Fitting a nanobody to a bacterial tyrosine phosphatase

A glutamate juts from a helix of the protein-tyrosine-phosphatase from Idiomarina, placing a negative charge amid a surface of helices and a short loop. That surface is the site for our binder, a 126-residue nanobody.

The target sequence: MFDKILIICTGNICRSPIAEQLLQQARPDKHISSAGIATDAAKLSGHDIDKTAREVAEATGVNLQSHSARQADRHLIADHDLVLVLEQKQKEILSQRYPEARGKIMLLGQWQAGGKDIADPYKKSKDFHQQVLGELEQATTLWAERL

The starting nanobody: QVQLVESGGGLVQAGDSLRLSCAASGRFFSLYSMGWFRQALGKEREFVAVIRRIGGRTYYTDSVKGRFTISRDNAKNTVYLQMNSLKPEDTAVYYCARLDPGFLLPTPEPSDADYWGQGTQVTVSS

In silico complex, binder last:
Amino acid sequence: MFDKILIICTGNICRSPIAEQLLQQARPDKHISSAGIATDAAKLSGHDIDKTAREVAEATGVNLQSHSARQADRHLIADHDLVLVLEQKQKEILSQRYPEARGKIMLLGQWQAGGKDIADPYKKSKDFHQQVLGELEQATTLWAERL
Amino acid sequence: QVQLVESGGGLVQAGDSLRLSCAASGRFFSLYSMGWFRQALGKEREFVAVIRRIGGRTYYTDSVKGRFTISRDNAKNTVYLQMNSLKPEDTAVYYCARLDPGFLLPTPEPSDADYWGQGTQVTVSS
Repeated sequence: MFDKILIICTGNICRSPIAEQLLQQARPDKHISSAGIATDAAKLSGHDIDKTAREVAEATGVNLQSHSARQADRHLIADHDLVLVLEQKQKEILSQRYPEARGKIMLLGQWQAGGKDIADPYKKSKDFHQQVLGELEQATTLWAERL
Repeated sequence: QVQLVESGGGLVQAGDSLRLSCAASGRFFSLYSMGWFRQALGKEREFVAVIRRIGGRTYYTDSVKGRFTISRDNAKNTVYLQMNSLKPEDTAVYYCARLDPGFLLPTPEPSDADYWGQGTQVTVSS
């Protein structure tokens, strides 16, 4: 039974905080959180959702709460039952860094065609952000059905 | 597997009202945006109205704005289309659709639907 779910992308500003709020809204009975694999190195700690990503999501009628980007660490990962990453590369990095968590790290895009990466839209066009948002909505809906 | 069953169609006169219903099977109805499309004889299926899964936002094709209202009842797995001030040009088969969760645009196209109902005929005579 998965109760606490952690969603991890690179910076915790474009993909994982939106996926967090989408999945939390779809499953209010769960505890959904997000973090970044490289938030501190990118100097993004404390930052809200990327302005373009928020603008694109809110244009579709999604209401996004404020967010404070944070770095994933061993303690945060240990506190969650399931860890969902946006890319296969992130799964590999986290599995090497936290081998004790390897068995609970899965792709957010797991349920699409044998697993699908969801690309980083940071500093990309609004059209690319729209494509990524659609992929996040599809992935979080499929997970909501399975949790 | 989802089944969508429309009802409420019929023959009416211009200016009349009709209420269409669409009953959905399955346990995940509330996770999906729902829409109504219509197809007049000899024409392609076109968007009429959509209600979003999150926030319940609604969008309409221009020709029905102010006359049609889409709504949903998640407890009954049902989506509705209230059609007021009907015109002969509203004559069509009306289809209920469940939309792909990746759909983001205000006006979905038929390719954005992953399940369709069988349709219900609405005929508006002058």

Every structure here is a computer model, and every verdict on binding is calculated rather than measured. Residues are numbered sequentially along each chain, not by an antibody scheme.

The glutamate is the target's Glu137, initially paired with Arg52 in the nanobody's CDR2 loop. CDR1 lies by the target's Glu145, and CDR3 runs along the helix from the target's Gln130 to Thr141. Each round modifies the current lead, beginning with the starting nanobody.

What does R52M do in CDR2? Result: it comes out behind in the prediction. The binder's arginine forms a salt bridge with the target's Glu137, whereas methionine finds no steady contact. Losing the charge pair is the likely cost.

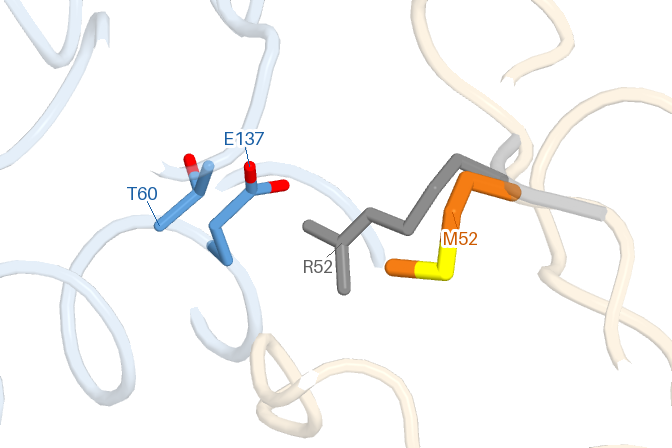
R52M near the target's Thr60 and Glu137, with the old side chain in gray, the new one in orange and target residues in blue. Dashes in these pictures mark polar contacts in a single prediction; the text goes by what most predictions agree on, which may be fewer bonds.

How does F28M fare in CDR1? Result: it is expected to hurt. The binder's Phe28 rests against the target's Glu145, but the methionine variant cannot be placed with confidence. A flexible chain may be a poor stand-in for a flat ring.

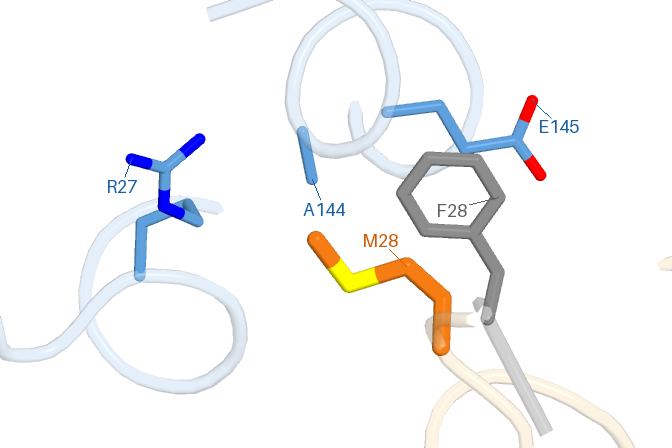
F28M beside the target's Arg27, Ala144 and Glu145.

What about F28R in CDR1 with P101Q and L104F in CDR3? Result: the trio falls far behind in the prediction. In the lead, Phe28 meets the target's Glu145, Pro101 its Gln138 and Thr141, and Leu104 its Gln130 and Gly134. The variant has no reliable pose, and no single substitution can be blamed.

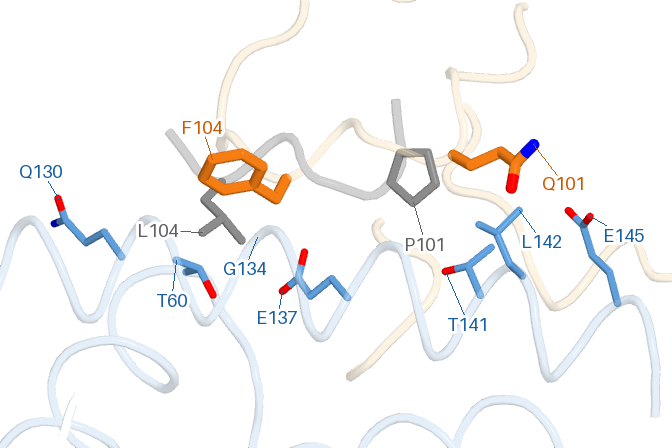
P101Q and L104F, with target residues including Gln130, Gly134 and Thr141.

How do R53K, R57Y and Y59R work together in CDR2? Result: they are superior by the score, and this variant becomes the current lead. The binder's Lys53 keeps arginine's hydrogen bond to the target's Thr141 and adds a salt bridge to Glu137. Tyr57 lies against the target's Thr60 as well as Gly61, and the binder's Ile54 reaches the target's Gln25. Arg59 has no steady contact, where tyrosine grazed the target's Ala59 and Thr60. The added charge pair and broader packing are plausible contributors, though this round cannot separate them.

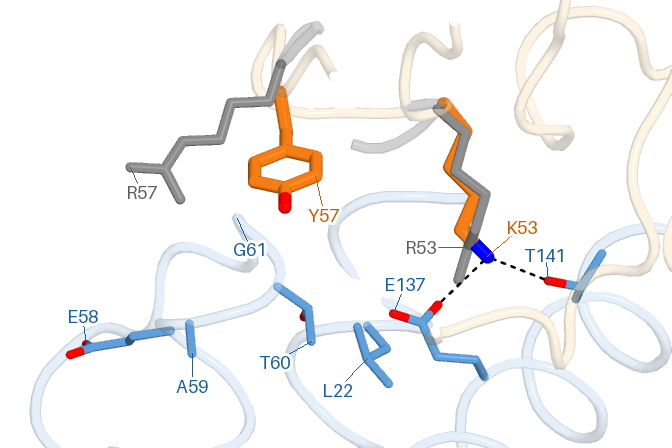
R57Y and R53K, with target residues including Thr60, Gly61, Glu137 and Thr141.

What happens with P101L in CDR3? Result: it is predicted to be very harmful. The binder's proline nestles against the target's Gln138 and Thr141, while leucine leaves the pose uncertain. Proline's compact ring restricts the backbone, so it may shape the loop as well as fit the surface.

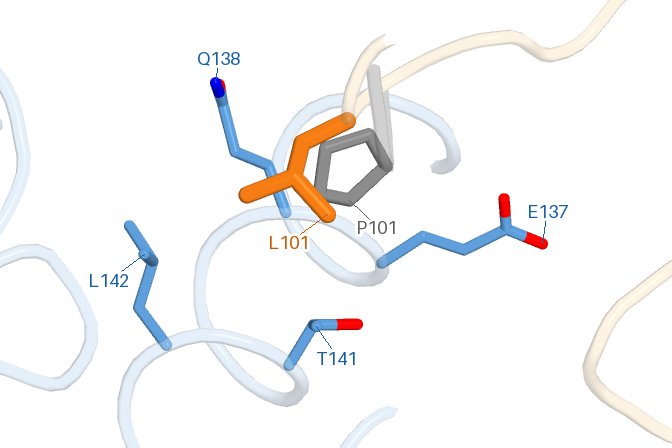
P101L near the target's Glu137, Gln138, Thr141 and Leu142.

And F28R, R52K and L104G, spread across the CDRs? Result: the combination is far inferior by the score. The lead's Phe28, Arg52 and Leu104 engage the target's Glu145, Glu137 and Leu133–Gly134, respectively. With all replaced, no dependable arrangement emerges to show which loss matters most.

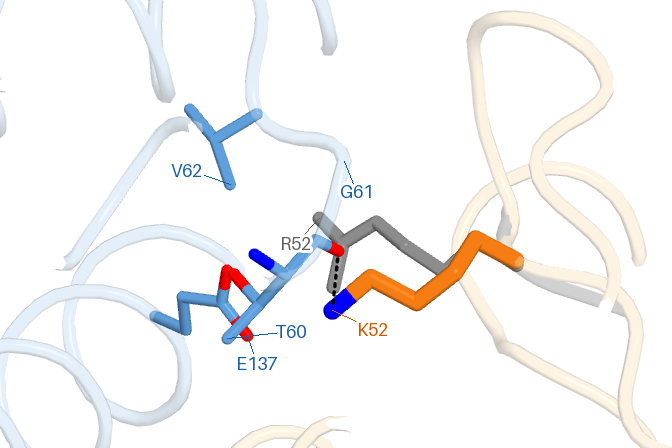
R52K beside the target's Thr60, Gly61, Val62 and Glu137.

What does G55S bring to CDR2? Result: it comes out ahead in the prediction and joins the current lead. Glycine has no lasting contact, but serine hydrogen-bonds to the backbone of the target's Gly61, and the binder's Ile54 gains contact with the target's Ala26. A small hydroxyl seems well suited to an exposed loop backbone.

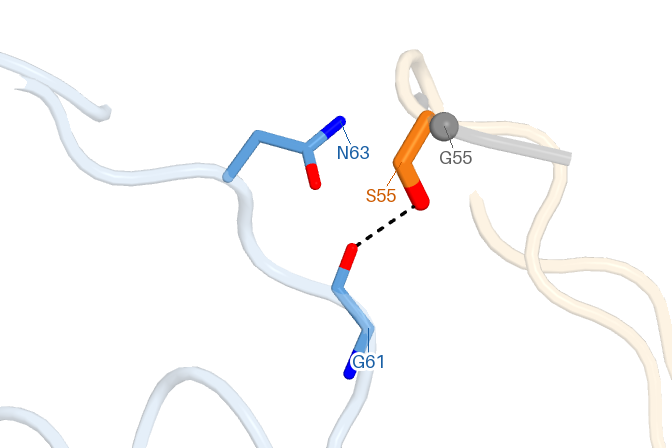
G55S near the target's Gly61 and Asn63.

How does G56D fare next door? Result: it is expected to hurt. Neither glycine nor aspartate holds a contact with the target. The binder's Tyr57 gains a hydrogen bond to the backbone of the target's Ala59, but Lys53 loses its bond to the target's Thr141 and Ile54 leaves the target's Ala26. Replacing a flexible glycine may shift the loop.

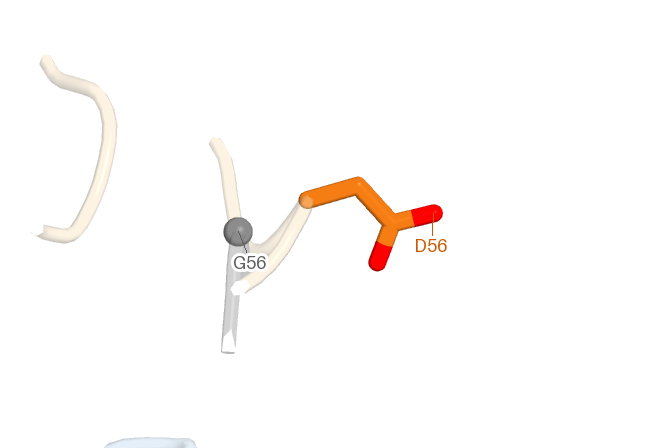
G56D, with no target residue close enough to be drawn.

What comes of combining F28R, R52K and L104F? Result: this variant lands far behind in the prediction. The binder's Arg28 still touches the target's Glu145 but sits near the like charge of the target's Arg27. Lys52 keeps the Glu137 salt bridge, yet lacks arginine's contact with the target's Gly61 and hydrogen bond to the Thr60 backbone. Phe104 retains the target's Gln130 and Gly134 but gives up Thr60 and Leu133. The binder's Asp100 also loses a hydrogen bond to the target's Gln138. Any of these could contribute.

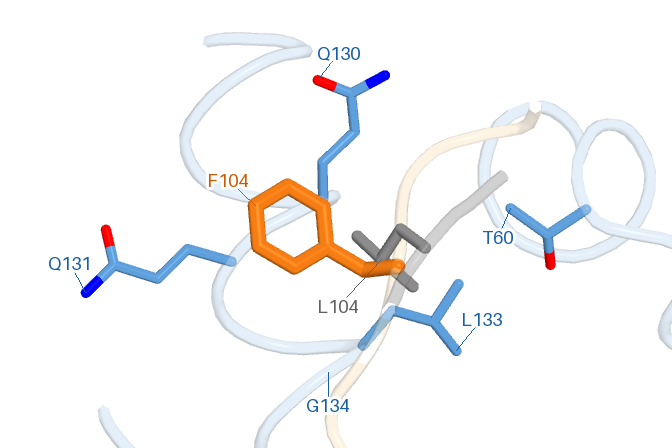
L104F among the target's Thr60, Gln130, Leu133 and Gly134.

What is the effect of F28Q? Result: it is predicted to be very harmful. Glutamine lies against the target's Glu145 just as phenylalanine does, and the binder's Leu31 now touches that glutamate too. The contacts do not explain the drop, although methionine's earlier showing also hints that the aromatic ring matters.

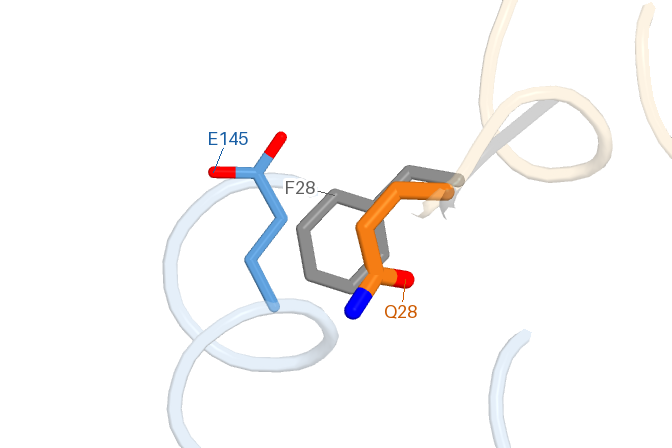
F28Q beside the target's Glu145.

What about R59Y, which restores the starting residue in CDR2? Result: it is expected to help, and the current lead takes it on. Arginine only brushes the target's Ala59, and tyrosine has no steady contact. The binder's Arg52 gains packing on the target's Val62 but loses its Thr60 backbone bond, while Ile54 parts from the target's Ala26 and Asp100 loses its bond to the target's Gln138. These shifts offer no clear explanation. The reversal does suggest that the earlier joint gain came from R53K, R57Y or both.

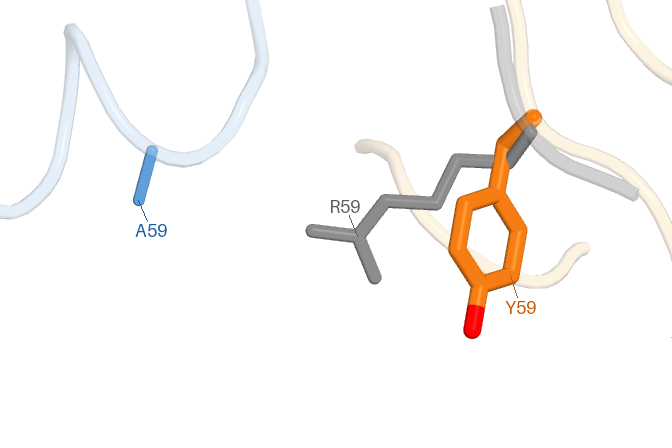
R59Y near the target's Ala59.

How do F28T, R52K and P101G do as a set? Result: they are far inferior by the score. The binder's Thr28 still meets the target's Glu145, joined by Leu31. Lys52 keeps the Glu137 salt bridge without arginine's packing on the target's Gly61 and Val62. Gly101 trades proline's packing on the target's Gln138 and Thr141 for a backbone hydrogen bond to Gln138. Reduced packing may be the cost, but the effects are entangled.

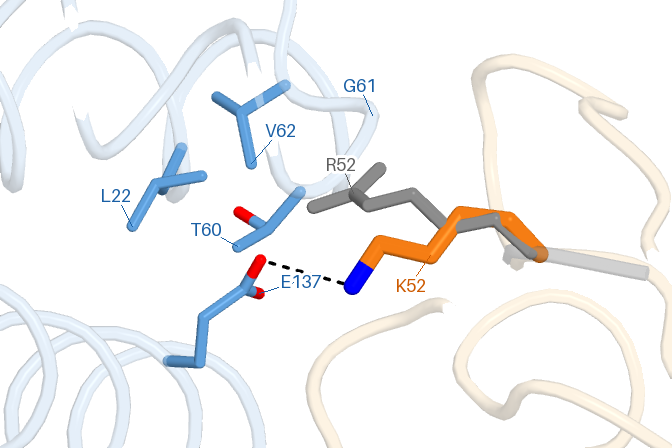
R52K with the target's Leu22, Thr60, Gly61, Val62 and Glu137.

What does L104Q do in CDR3? Result: it comes out behind in the prediction. The binder's leucine spans the target's Thr60, Gln130, Leu133 and Gly134, whereas glutamine keeps only Gln130, hydrogen-bonding to its backbone. The binder's Tyr32 and Arg52 also lose packing on the target's Glu145 and Val62, respectively. A polar bond apparently cannot replace this broad nonpolar fit.

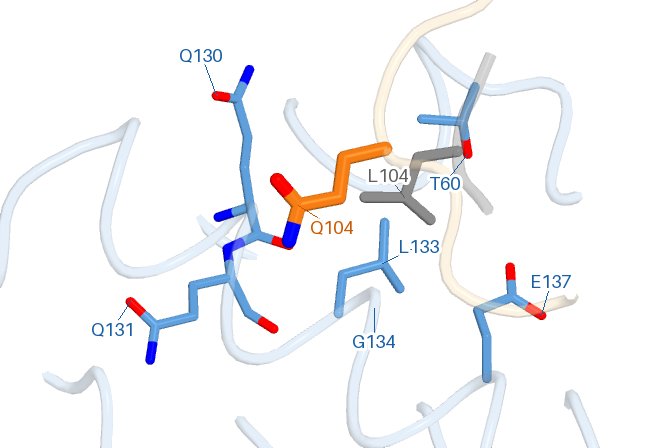
L104Q with target residues including Thr60, Gln130, Leu133 and Gly134.

How does G102L play out in the same loop? Result: it is inferior by the score. Glycine skims the target's Gly134, Glu137 and Gln138, while leucine presses against Gly134, Glu135 and Gln138. The binder's Tyr57 gains a hydrogen bond to the target's Asn63 and Pro101 reaches the target's Glu137, but Leu105 leaves the target's Thr60. Despite the added contacts, a greasy side chain may be awkward on this polar stretch.

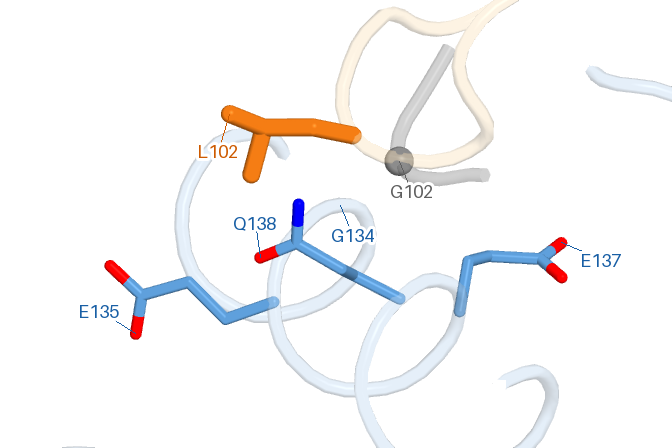
G102L beside the target's Gly134, Glu135, Glu137 and Gln138.

What happens with P101F? Result: it is expected to hurt badly. Proline's fit against the target's Gln138 and Thr141 gives way to an uncertain pose. As with leucine, extra bulk or lost backbone restraint could be responsible.

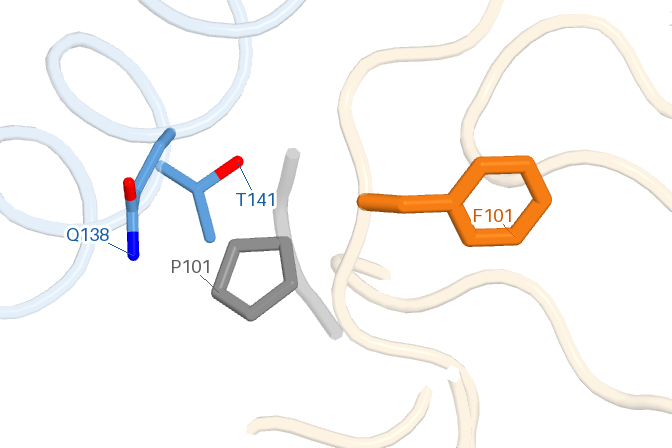
P101F laid onto the earlier design's pose, near the target's Gln138 and Thr141.

What is the effect of R52T? Result: it is predicted to be very harmful. The binder's arginine pairs with the target's Glu137 and lies against Gly61 and Val62, while threonine merely grazes Thr60. The binder's Leu104 also slips away from the target's Thr60 and Gly134. Together with methionine, this suggests the position needs positive charge as well as reach.

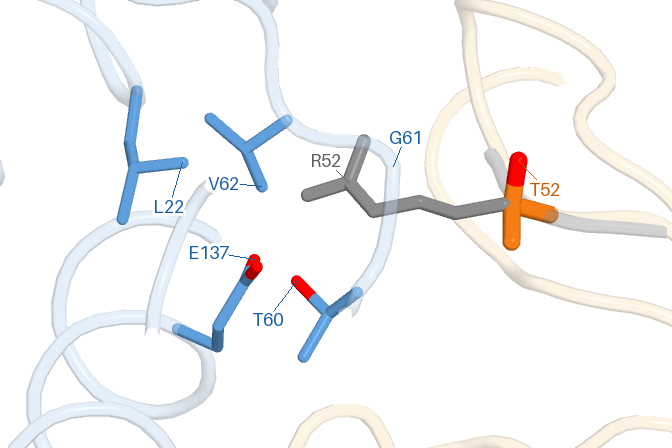
R52T with target residues including Thr60, Gly61, Val62 and Glu137.

The best design overall carries R53K, G55S and R57Y, with Tyr59 restored. It comes out far ahead of the starting nanobody in the prediction, and its interface is modelled with confidence.

Its sequence: QVQLVESGGGLVQAGDSLRLSCAASGRFFSLYSMGWFRQALGKEREFVAVIRKISGYTYYTDSVKGRFTISRDNAKNTVYLQMNSLKPEDTAVYYCARLDPGFLLPTPEPSDADYWGQGTQVTVSS

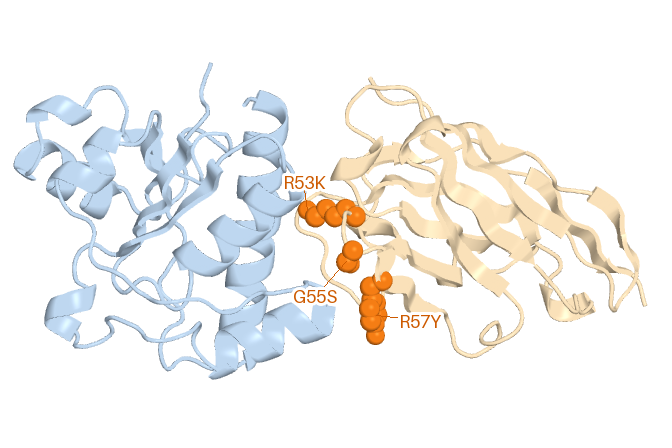
The final complex, with the target in pale blue, the binder in pale orange and side chains that differ from the start as orange spheres.

So what does this target want? The predictions favor positive charge at its Glu137, supplied by the binder's Arg52 and Lys53, with the arginine also resting on the target's loop. Along that loop, they favor a small hydroxyl at binder position 55 for the Gly61 backbone, and the best design sets an aromatic Tyr57 alongside. On the helix, they favor the binder's compact Pro101 against the target's Gln138 and Thr141, and nonpolar Leu104 across its Thr60, Gln130, Leu133 and Gly134. The binder's aromatic Phe28 and Tyr32 cover the target's Glu145.

In the binder, the predictions argue against uncharged residues at 52, replacing Phe28 or Pro101, glutamine at 104, arginine at 59, aspartate at 56 and leucine at 102. Lysine at 52 appears only in losing combinations, so its own effect remains open.